The binder covers one face of a long helix near the N-terminus of lachrymatory factor synthase from Asteroideae, a surface rich in leucine and aromatic side chains with a β-sheet beside it. The starting design is a 63-residue minibinder with two helices joined by a loop.

Target sequence: MLSITKTASLKFDFTSILFHIYMSQKANKDSKWEGKSSIEVKSVSAEQIWGLLEDFCSFHKWVPGLDSEKCGYVEGAYGEPGLIRLSVFTQQSSSTLANNDTDTKWCNEKLLSMDRTQRTLSYKITENNLGFRSYVGNMKVMDIDGGCKIEWWFVADPVEGIMRLEDLRGFLESNVKALAEGMRNLVIQPAH

Starting binder: SLEAEIDILQTQIFRLLIQLRANHQDEEMDPVAKREKRERLEAMIDMLFARLFAAEAEFAAQQ

The two are predicted to dock like this:
Amino acid sequence: MLSITKTASLKFDFTSILFHIYMSQKANKDSKWEGKSSIEVKSVSAEQIWGLLEDFCSFHKWVPGLDSEKCGYVEGAYGEPGLIRLSVFTQQSSSTLANNDTDTKWCNEKLLSMDRTQRTLSYKITENNLGFRSYVGNMKVMDIDGGCKIEWWFVADPVEGIMRLEDLRGFLESNVKALAEGMRNLVIQPAH
Amino acid sequence: SLEAEIDILQTQIFRLLIQLRANHQDEEMDPVAKREKRERLEAMIDMLFARLFAAEAEFAAQQ
């Protein structure tokens, strides 16, 4: 029978405490809402797609869930932190995101950072009627063999009672696909 | 010694857990950089736990 000294027992107890803390910290990030969608886009480069994405206040042109007539620039300088765009959701998207609510949903989105070398940008929701107290969105474009890859993800505080996490994730997934298709079609379209 | 190695590994893990908590609570950091730092911290902690568990198993076998 193996005998463990008092000192060894205390060391193993501390290991167990450290491991519990670690598992708890990993579980605690799950109190945030997260969602990530990506799509590979054939026959176009990351540079070509990034050239469209870095026009922050024209984002609505690519996202069918947004009302193209009401979205746009609010204030700030192109490509610089502090630039703000208004996103107004279509009636269909407003109803889908905000269960049992017929009000048109909207948010102001402020650019936090734009890294043209890494082809990444980050933004946060400020004023909004979606219930967000904290929402940070991110996009990245990278070259891959035969095309590029677009990643779009968020981290937010829960807004339970207004929308469901799966509906927000679904909005992200469907709109990244539509955005990629629209951007690709523009890039490969011959000039007329 | 194994006993000293266990102490060192526990201390390293504890310090990284403090950094991981601070990273979780930082709302001013660039979100891409924050995610990359979280992933690096978790990878280091996982590696250190693997070494710690191995060292403890060997130490227990010597008792």
């Amino acid at each position: 029978m193996l005998s463990i000294t008092k000192t060894a027992s205390l060391k193993f107890d501390f290991t167990s405490i450290l491991f519990h803390i670690y598992m708890s910290q990993k579980a605690n990030k799950d109190s945030k809402w997260e969602g990530k969608s990506s799509i590979e886009v054939k026959s176009v480069s990351a540079e070509q797609i990034w050239g469209l994405l870095e026009d922050f206040c024209s984002f609505h042109k690519w996202v069918p869930g947004l009302d193209s007539e009401k979205c746009g620039y609010v204030e700030g300088a192109y490509g610089e932190p502090g630039l703000i765009r208004l996103s107004v959701f279509t009636q269909q998207s407003s109803s889908t995101l905000a269960n049992n609510d017929t009000d048109t949903k909207w948010c102001n989105e402020k650019l936090l950072s734009m890294d043209r070398t890494q082809r990444t940008l980050s933004y946060k929701i400020t004023e909004n009627n979606l219930g967000f107290r904290s929402y940070v969105g991110n996009m990245k474009v990278m070259d891959i063999d035969g095309g590029c890859k677009i990643e779009w993800w968020f981290v937010a505080d829960p807004v339970e009672g207004i929308m469901r996490l799966e509906d927000l994730r679904g909005f992200l997934e469907s709109n990244v696909k539509a955005l990629a298709e629209g951007m690709r079609n523009l890039v490969i379209q011959p000039a007329h | 010694s194994l006993e000293a190695e266990i102490d060192i590994l526990q201390t390293q893990i504890f310090r990284l857990l403090i950094q991981l908590r601070a990273n979780h609570q930082d709302e001013e950091m660039d979100p891409v950089a924050k995610r990359e730092k979280r992933e690096r911290l978790e990878a280091m902690i996982d590696m250190l736990f693997a070494r710690l568990f191995a060292a403890e198993a060997e130490f227990a076998a010597q008792q």

Nothing here is measured: the structures and binding effects are computed, and are presumably reasonable guesses.

## Step 1: R21D/V32E/K37E

Binder Arg21 makes a backbone hydrogen bond with target Gln25, Val32 rests against target Trp153, and Lys37 has no steady partner. The variant ranks about the same and is not kept. Both contacts fade, which suggests that neither contributes much.

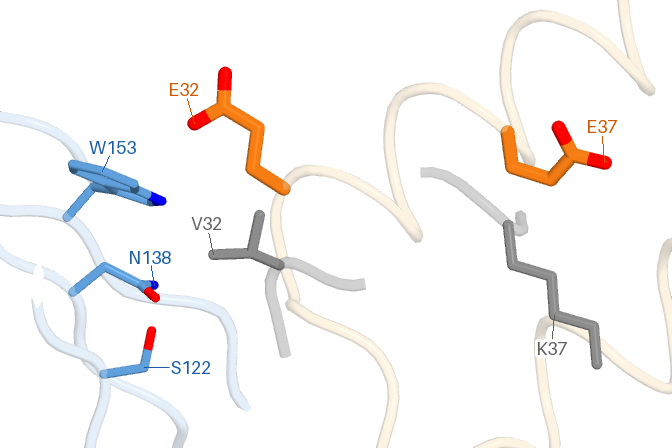
V32E and K37E with target Ser122, Asn138 and Trp153, with old side chains gray, new ones orange and target residues blue. Here and below, any dashes link polar atoms that lie close in one sampled model; the text goes by what most predictions agree on, which may be fewer bonds.

## Step 2: R21Q/F59W

The binder again gives up Arg21, along with Phe59, which touches target Ala8. The modelled interaction is essentially unchanged, so the starting design stays. Trp59 spreads over target Ala8, Lys11 and Phe12, but Gln21 only grazes target Gln25 and binder Ile6 loses its contact. Gains and losses may cancel.

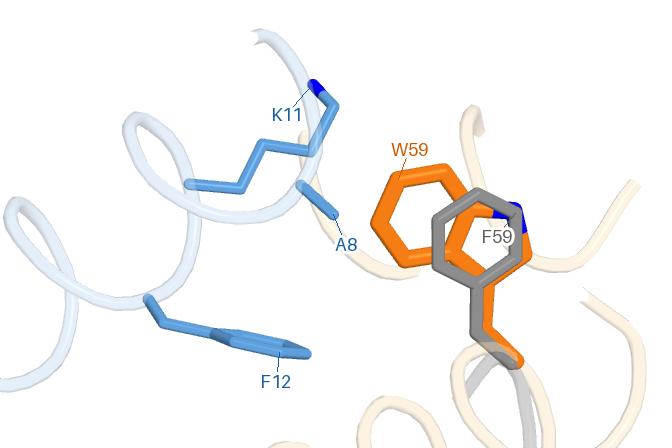
F59W with target Ala8, Lys11 and Phe12, the old binder overlaid on the new pose.

## Step 3: Q10H/D46Y

Binder Gln10 hydrogen-bonds to the target's Thr15 and Lys11 backbone and touches its Phe14 and Leu18, while Asp46 hydrogen-bonds to target Tyr22. The pair ranks far worse and is dropped. The binder can no longer be placed reliably. Rings may fit these polar sites poorly, though either replacement could be responsible.

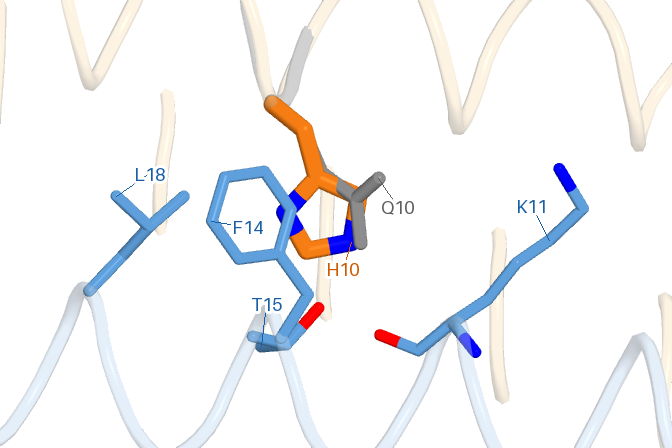
Q10H overlaid on the earlier pose, with target Lys11, Phe14, Thr15 and Leu18.

## Step 4: E28T/A55V

Neither Glu28 in the binder's loop nor Ala55 in its second helix has a steady target contact. These replacements are predicted to stabilize the complex, giving a new best design so far.

Thr28 makes a backbone hydrogen bond with target Trp153. Nearby, binder His24 reaches target Lys29, and Glu27 engages target Lys32 and Ser134. The loop seems to settle against the sheet, perhaps because threonine favors extended backbones. Val55 has no steady partner, but an indirect contribution remains possible.

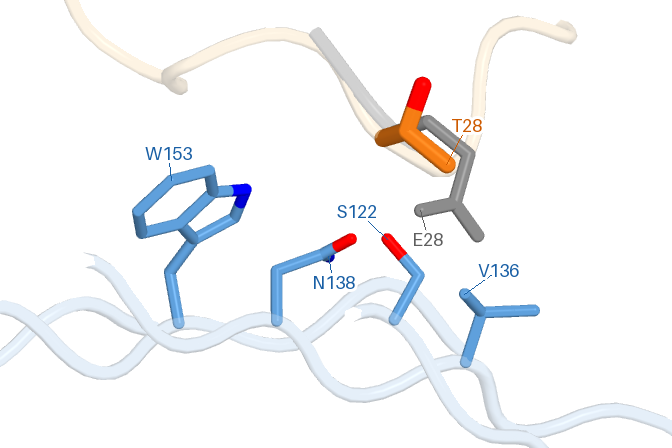
E28T with target Ser122, Val136, Asn138 and Trp153, the old binder overlaid on the new pose.

## Step 5: T28L/P31M/Q63N

Binder Thr28 bonds to target Trp153, Pro31 lies against target Lys36 and Trp153, and Gln63 hardly reaches the target. The modelled interaction gets weaker, and the variant is discarded. Met31 touches target Glu34 and Lys36, and Asn63 meets target Ile4, but binder residues 28 and 29 lose their backbone bonds to Trp153. A change in loop shape is the likely cost.

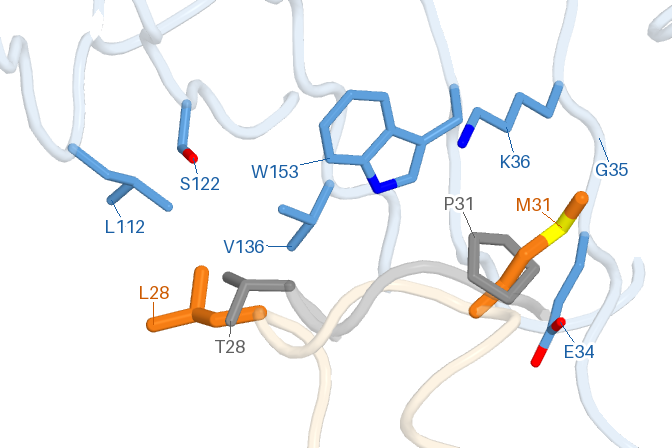
P31M and T28L with target Glu34, Lys36, Leu112, Val136 and Trp153.

## Step 6: D7E/F59I

Binder Asp7 forms a salt bridge with target Lys11, and Phe59 covers target Ala8 and Phe12. The ranking hardly moves, so neither replacement is kept. Glu7 preserves the bridge and Ile59 still touches Phe12, which is apparently enough.

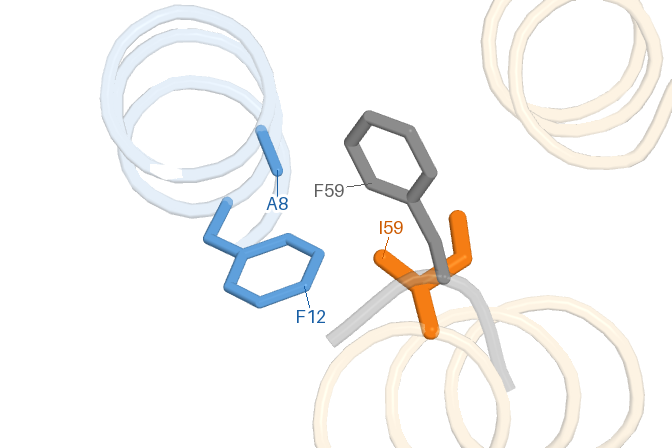
F59I with target Ala8 and Phe12.

## Step 7: I13G/R21N

Binder Ile13 leans on target Leu18, and Arg21 has its backbone bond with target Gln25. This variant ranks better and becomes the best design so far. Gly13 has no steady contact, and Asn21 only brushes Gln25. The contacts do not explain the gain, and glycine usually makes a helix less stable.

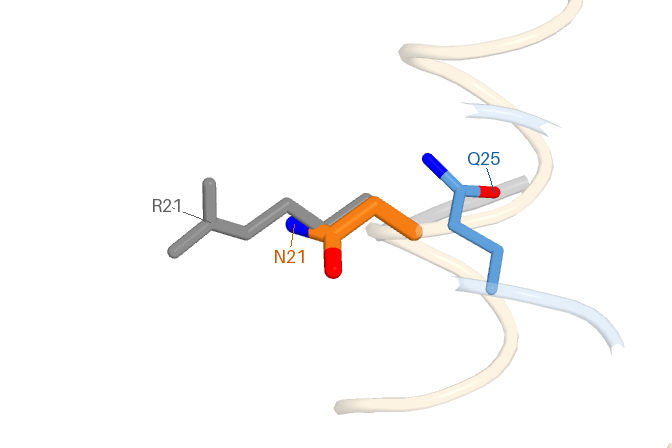
R21N with target Gln25.

## Step 8: H24R/E27R/E42N

Binder His24 touches target Lys29 and hydrogen-bonds to target Ser31. Glu27 sits on the target's Ser134, Val136, Asn138 and Val155, and Glu42 has a backbone bond with target Tyr22. The set is predicted to destabilize the complex greatly and is rejected.

Asn42 keeps its bond, but Arg24 loses both histidine contacts. Arg27 gains a salt bridge to target Asp157 while approaching the positive target Lys32. The lost contacts and charge repulsion may outweigh the new bridge.

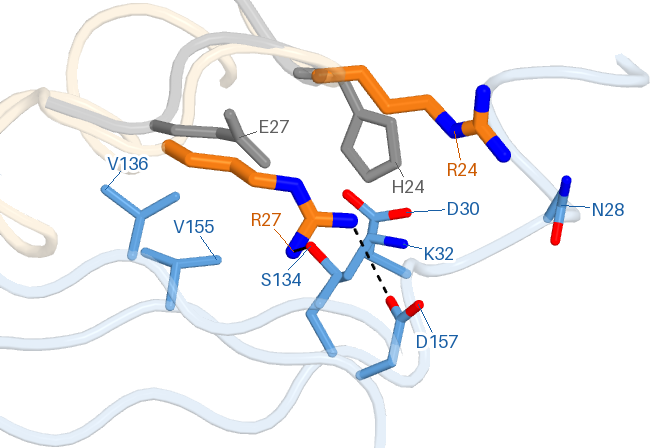
E27R and H24R with target Asn28, Lys32, Ser134, Val136, Val155 and Asp157.

## Step 9: G13I/D26N/V32E

Binder Gly13 and Val32 have no steady partners here, and Asp26 skims target Val155. The modelled interaction gets stronger, and all three replacements carry forward. Ile13 again meets target Leu18, Asn26 remains marginal, and Glu32 has no lasting contact. Restored packing and helix stability are plausible reasons, but the variant that removes Ile13 in step 7 also ranks better, so the credit is uncertain.

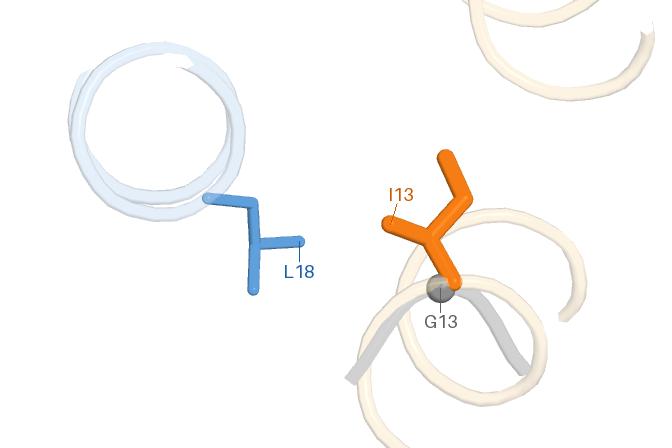
G13I with target Leu18.

## Step 10: I13E/L17F/Q63R

Binder Ile13 touches target Leu18, Leu17 nestles among target Leu18, Ile21 and Tyr22, and Gln63 is peripheral. The result ranks far worse and is set aside. No dependable binding pose emerges. A charge beside the hydrophobic patch, a bulky ring within it, or both could disrupt packing.

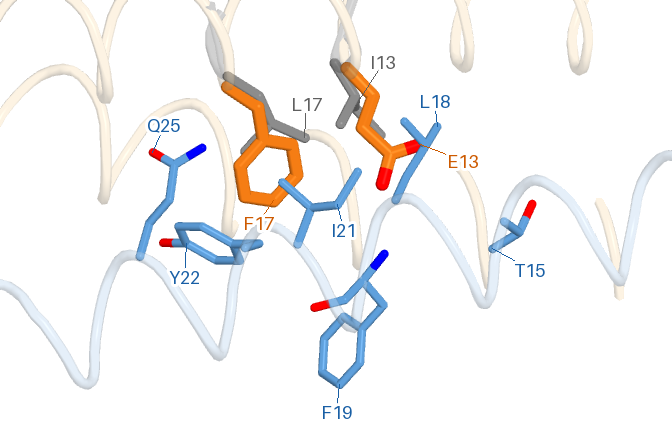
L17F and I13E overlaid on the earlier pose, with target Leu18, Ile21, Tyr22 and Gln25.

## Step 11: F49I/L52T

Binder Phe49 spans target Leu18, Phe19 and Tyr22, and Leu52 contacts target Thr15. A large destabilization is predicted, so both original residues stay. Again the binder's placement is uncertain. Smaller, β-branched side chains probably cover this surface less well and suit the helix less.

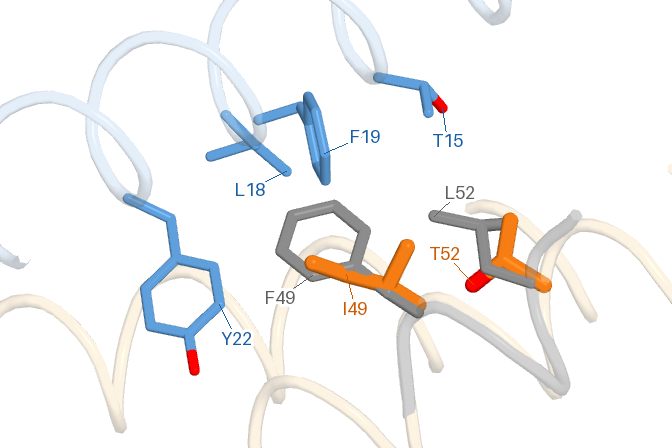
F49I and L52T overlaid on the earlier pose, with target Thr15, Leu18, Phe19 and Tyr22.

## Step 12: F49K/A60G

Binder Phe49, on the same hydrophobic patch, is replaced along with Ala60, which touches target Phe12. The variant ranks worse and is not adopted. The binder takes a different pose, with Lys49 paired to target Glu127 and Gly60 making no steady contact. The patch likely accommodates a charge poorly, and the new salt bridge comes at the price of the original fit.

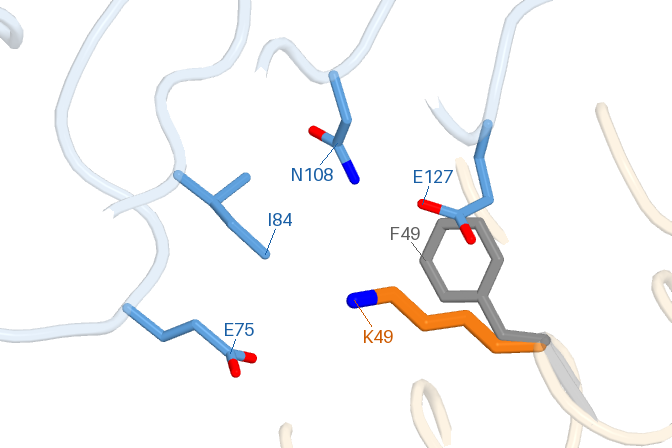
F49K with target Glu75, Ile84, Asn108 and Glu127, the old binder overlaid on the new pose.

## Step 13: M29Y/E56Q

Binder Met29 has a backbone bond with target Trp153, while Glu56 touches target Phe12 and hydrogen-bonds to target Thr15. The modelled interaction gets much weaker, and the pair is dropped. Both new residues keep these contacts, so the loss has no evident explanation at the interface.

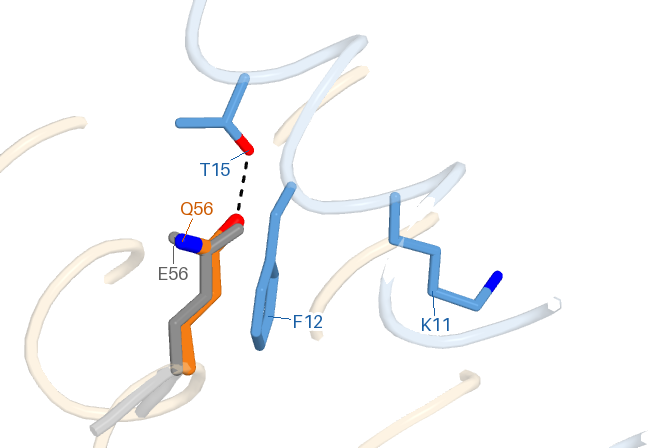
E56Q with target Lys11, Phe12 and Thr15.

## Step 14: H24Q/T28E

Binder His24 engages target Asn28, Lys29 and Ser31, and Thr28 bonds to target Trp153. Replacing them ranks far worse, leaving the best design so far unchanged. Glu28 retains the backbone bond and touches target Ser122, while Gln24 trades the histidine's contacts for a bond to the backbone of target Gln25. That trade may be costly, as may undoing the threonine from step 4.

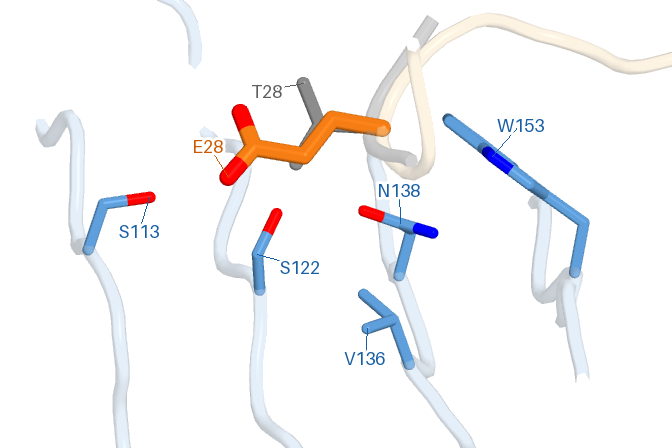
T28E with target Ser113, Ser122, Val136, Asn138 and Trp153.

## Step 15: F14L/H24Q/E27R

Binder Phe14 touches target Leu18, His24 holds the end of the target helix, and Glu27 lies on the sheet. The combination is predicted to destabilize the complex and is discarded. Leu14 still reaches Leu18, but Gln24 keeps only the bond to target Asn28. Arg27 again pairs with target Asp157 near target Lys32. The resemblance to step 8 points toward positions 24 and 27 without separating them.

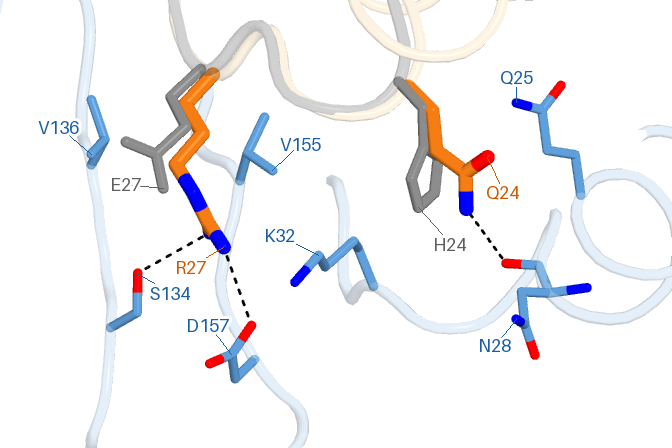
E27R and H24Q with target Gln25, Asn28, Lys32, Ser134 and Asp157.

## Step 16: F14L/N21R

Binder Phe14 rests on target Leu18, and Asn21 grazes target Gln25. The variant ranks about level and is not kept. Leu14 preserves the packing, and Arg21 recovers the backbone bond. Both positions appear tolerant, making F14L a less likely cause of the loss in step 15.

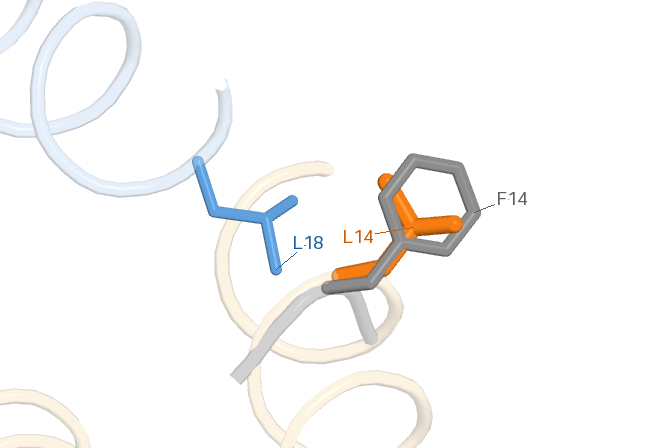
F14L with target Leu18.

## Step 17: Q10M/T28S/F59M

Binder Gln10 hydrogen-bonds to target Lys11 and Thr15, Thr28 bonds to target Trp153, and Phe59 covers target Ala8 and Phe12. The modelled interaction gets weaker, so none of the replacements carries forward. Ser28 and Met59 keep their contacts, but Met10 loses the hydrogen bonds, and binder Ile13 and Leu17 slip off target Leu18. Glutamine may hold the first helix in register, which would also fit step 3.

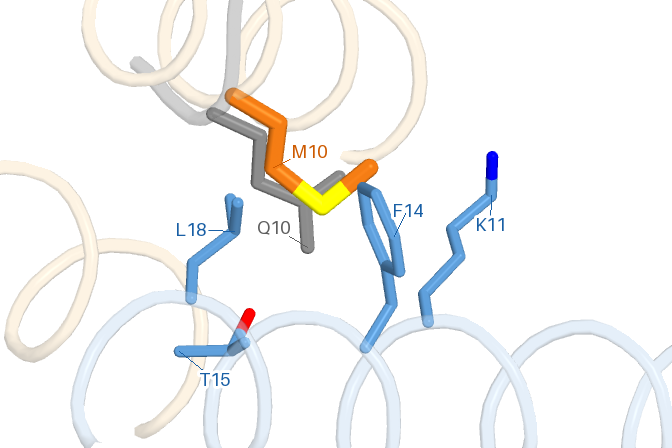
Q10M with target Lys11, Phe14, Thr15 and Leu18.

## What the predictions favor

The best design overall comes from step 9. It carries R21N/D26N/E28T/V32E/A55V and ranks far better than the start, with a confidently predicted interface.

Final binder: SLEAEIDILQTQIFRLLIQLNANHQNETMDPEAKREKRERLEAMIDMLFARLFAVEAEFAAQQ

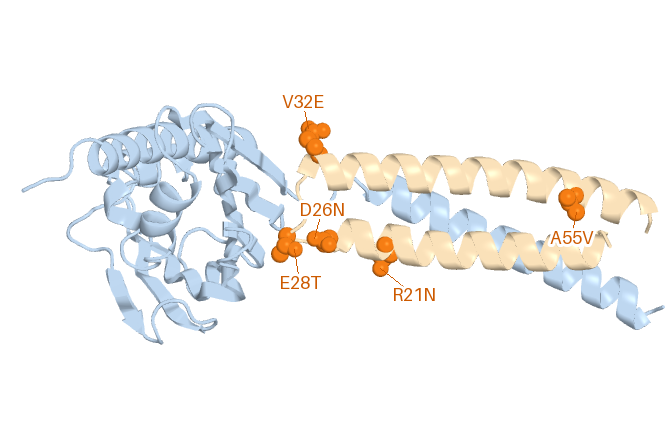
The final complex, with the target pale blue, the binder pale orange and side chains that differ from the start as orange spheres.

The predictions favor hydrophobic cover for target Thr15, Leu18, Phe19 and Tyr22, supplied by binder Leu17, Leu20, Phe49, Leu52 and Phe53. Polar partners border it: Gln10 and Glu56 for target Thr15, Asp46 for target Tyr22, and an acid at position 7 for target Lys11.

At the end of the target helix and along the sheet, they favor binder His24, Glu27, Thr28 and Pro31, with the loop backbone bonded to target Trp153. Binder positions 14 and 59 appear to accept other hydrophobic residues, and position 21 various polar ones.

Because the replacements come in groups, the cautions are inferences. On the binder, the predictions argue against charge at 13 or 49, a larger residue at 17, smaller ones at 49 and 52, arginine at 27, losing Gln10 or His24, and the M29Y/E56Q pair.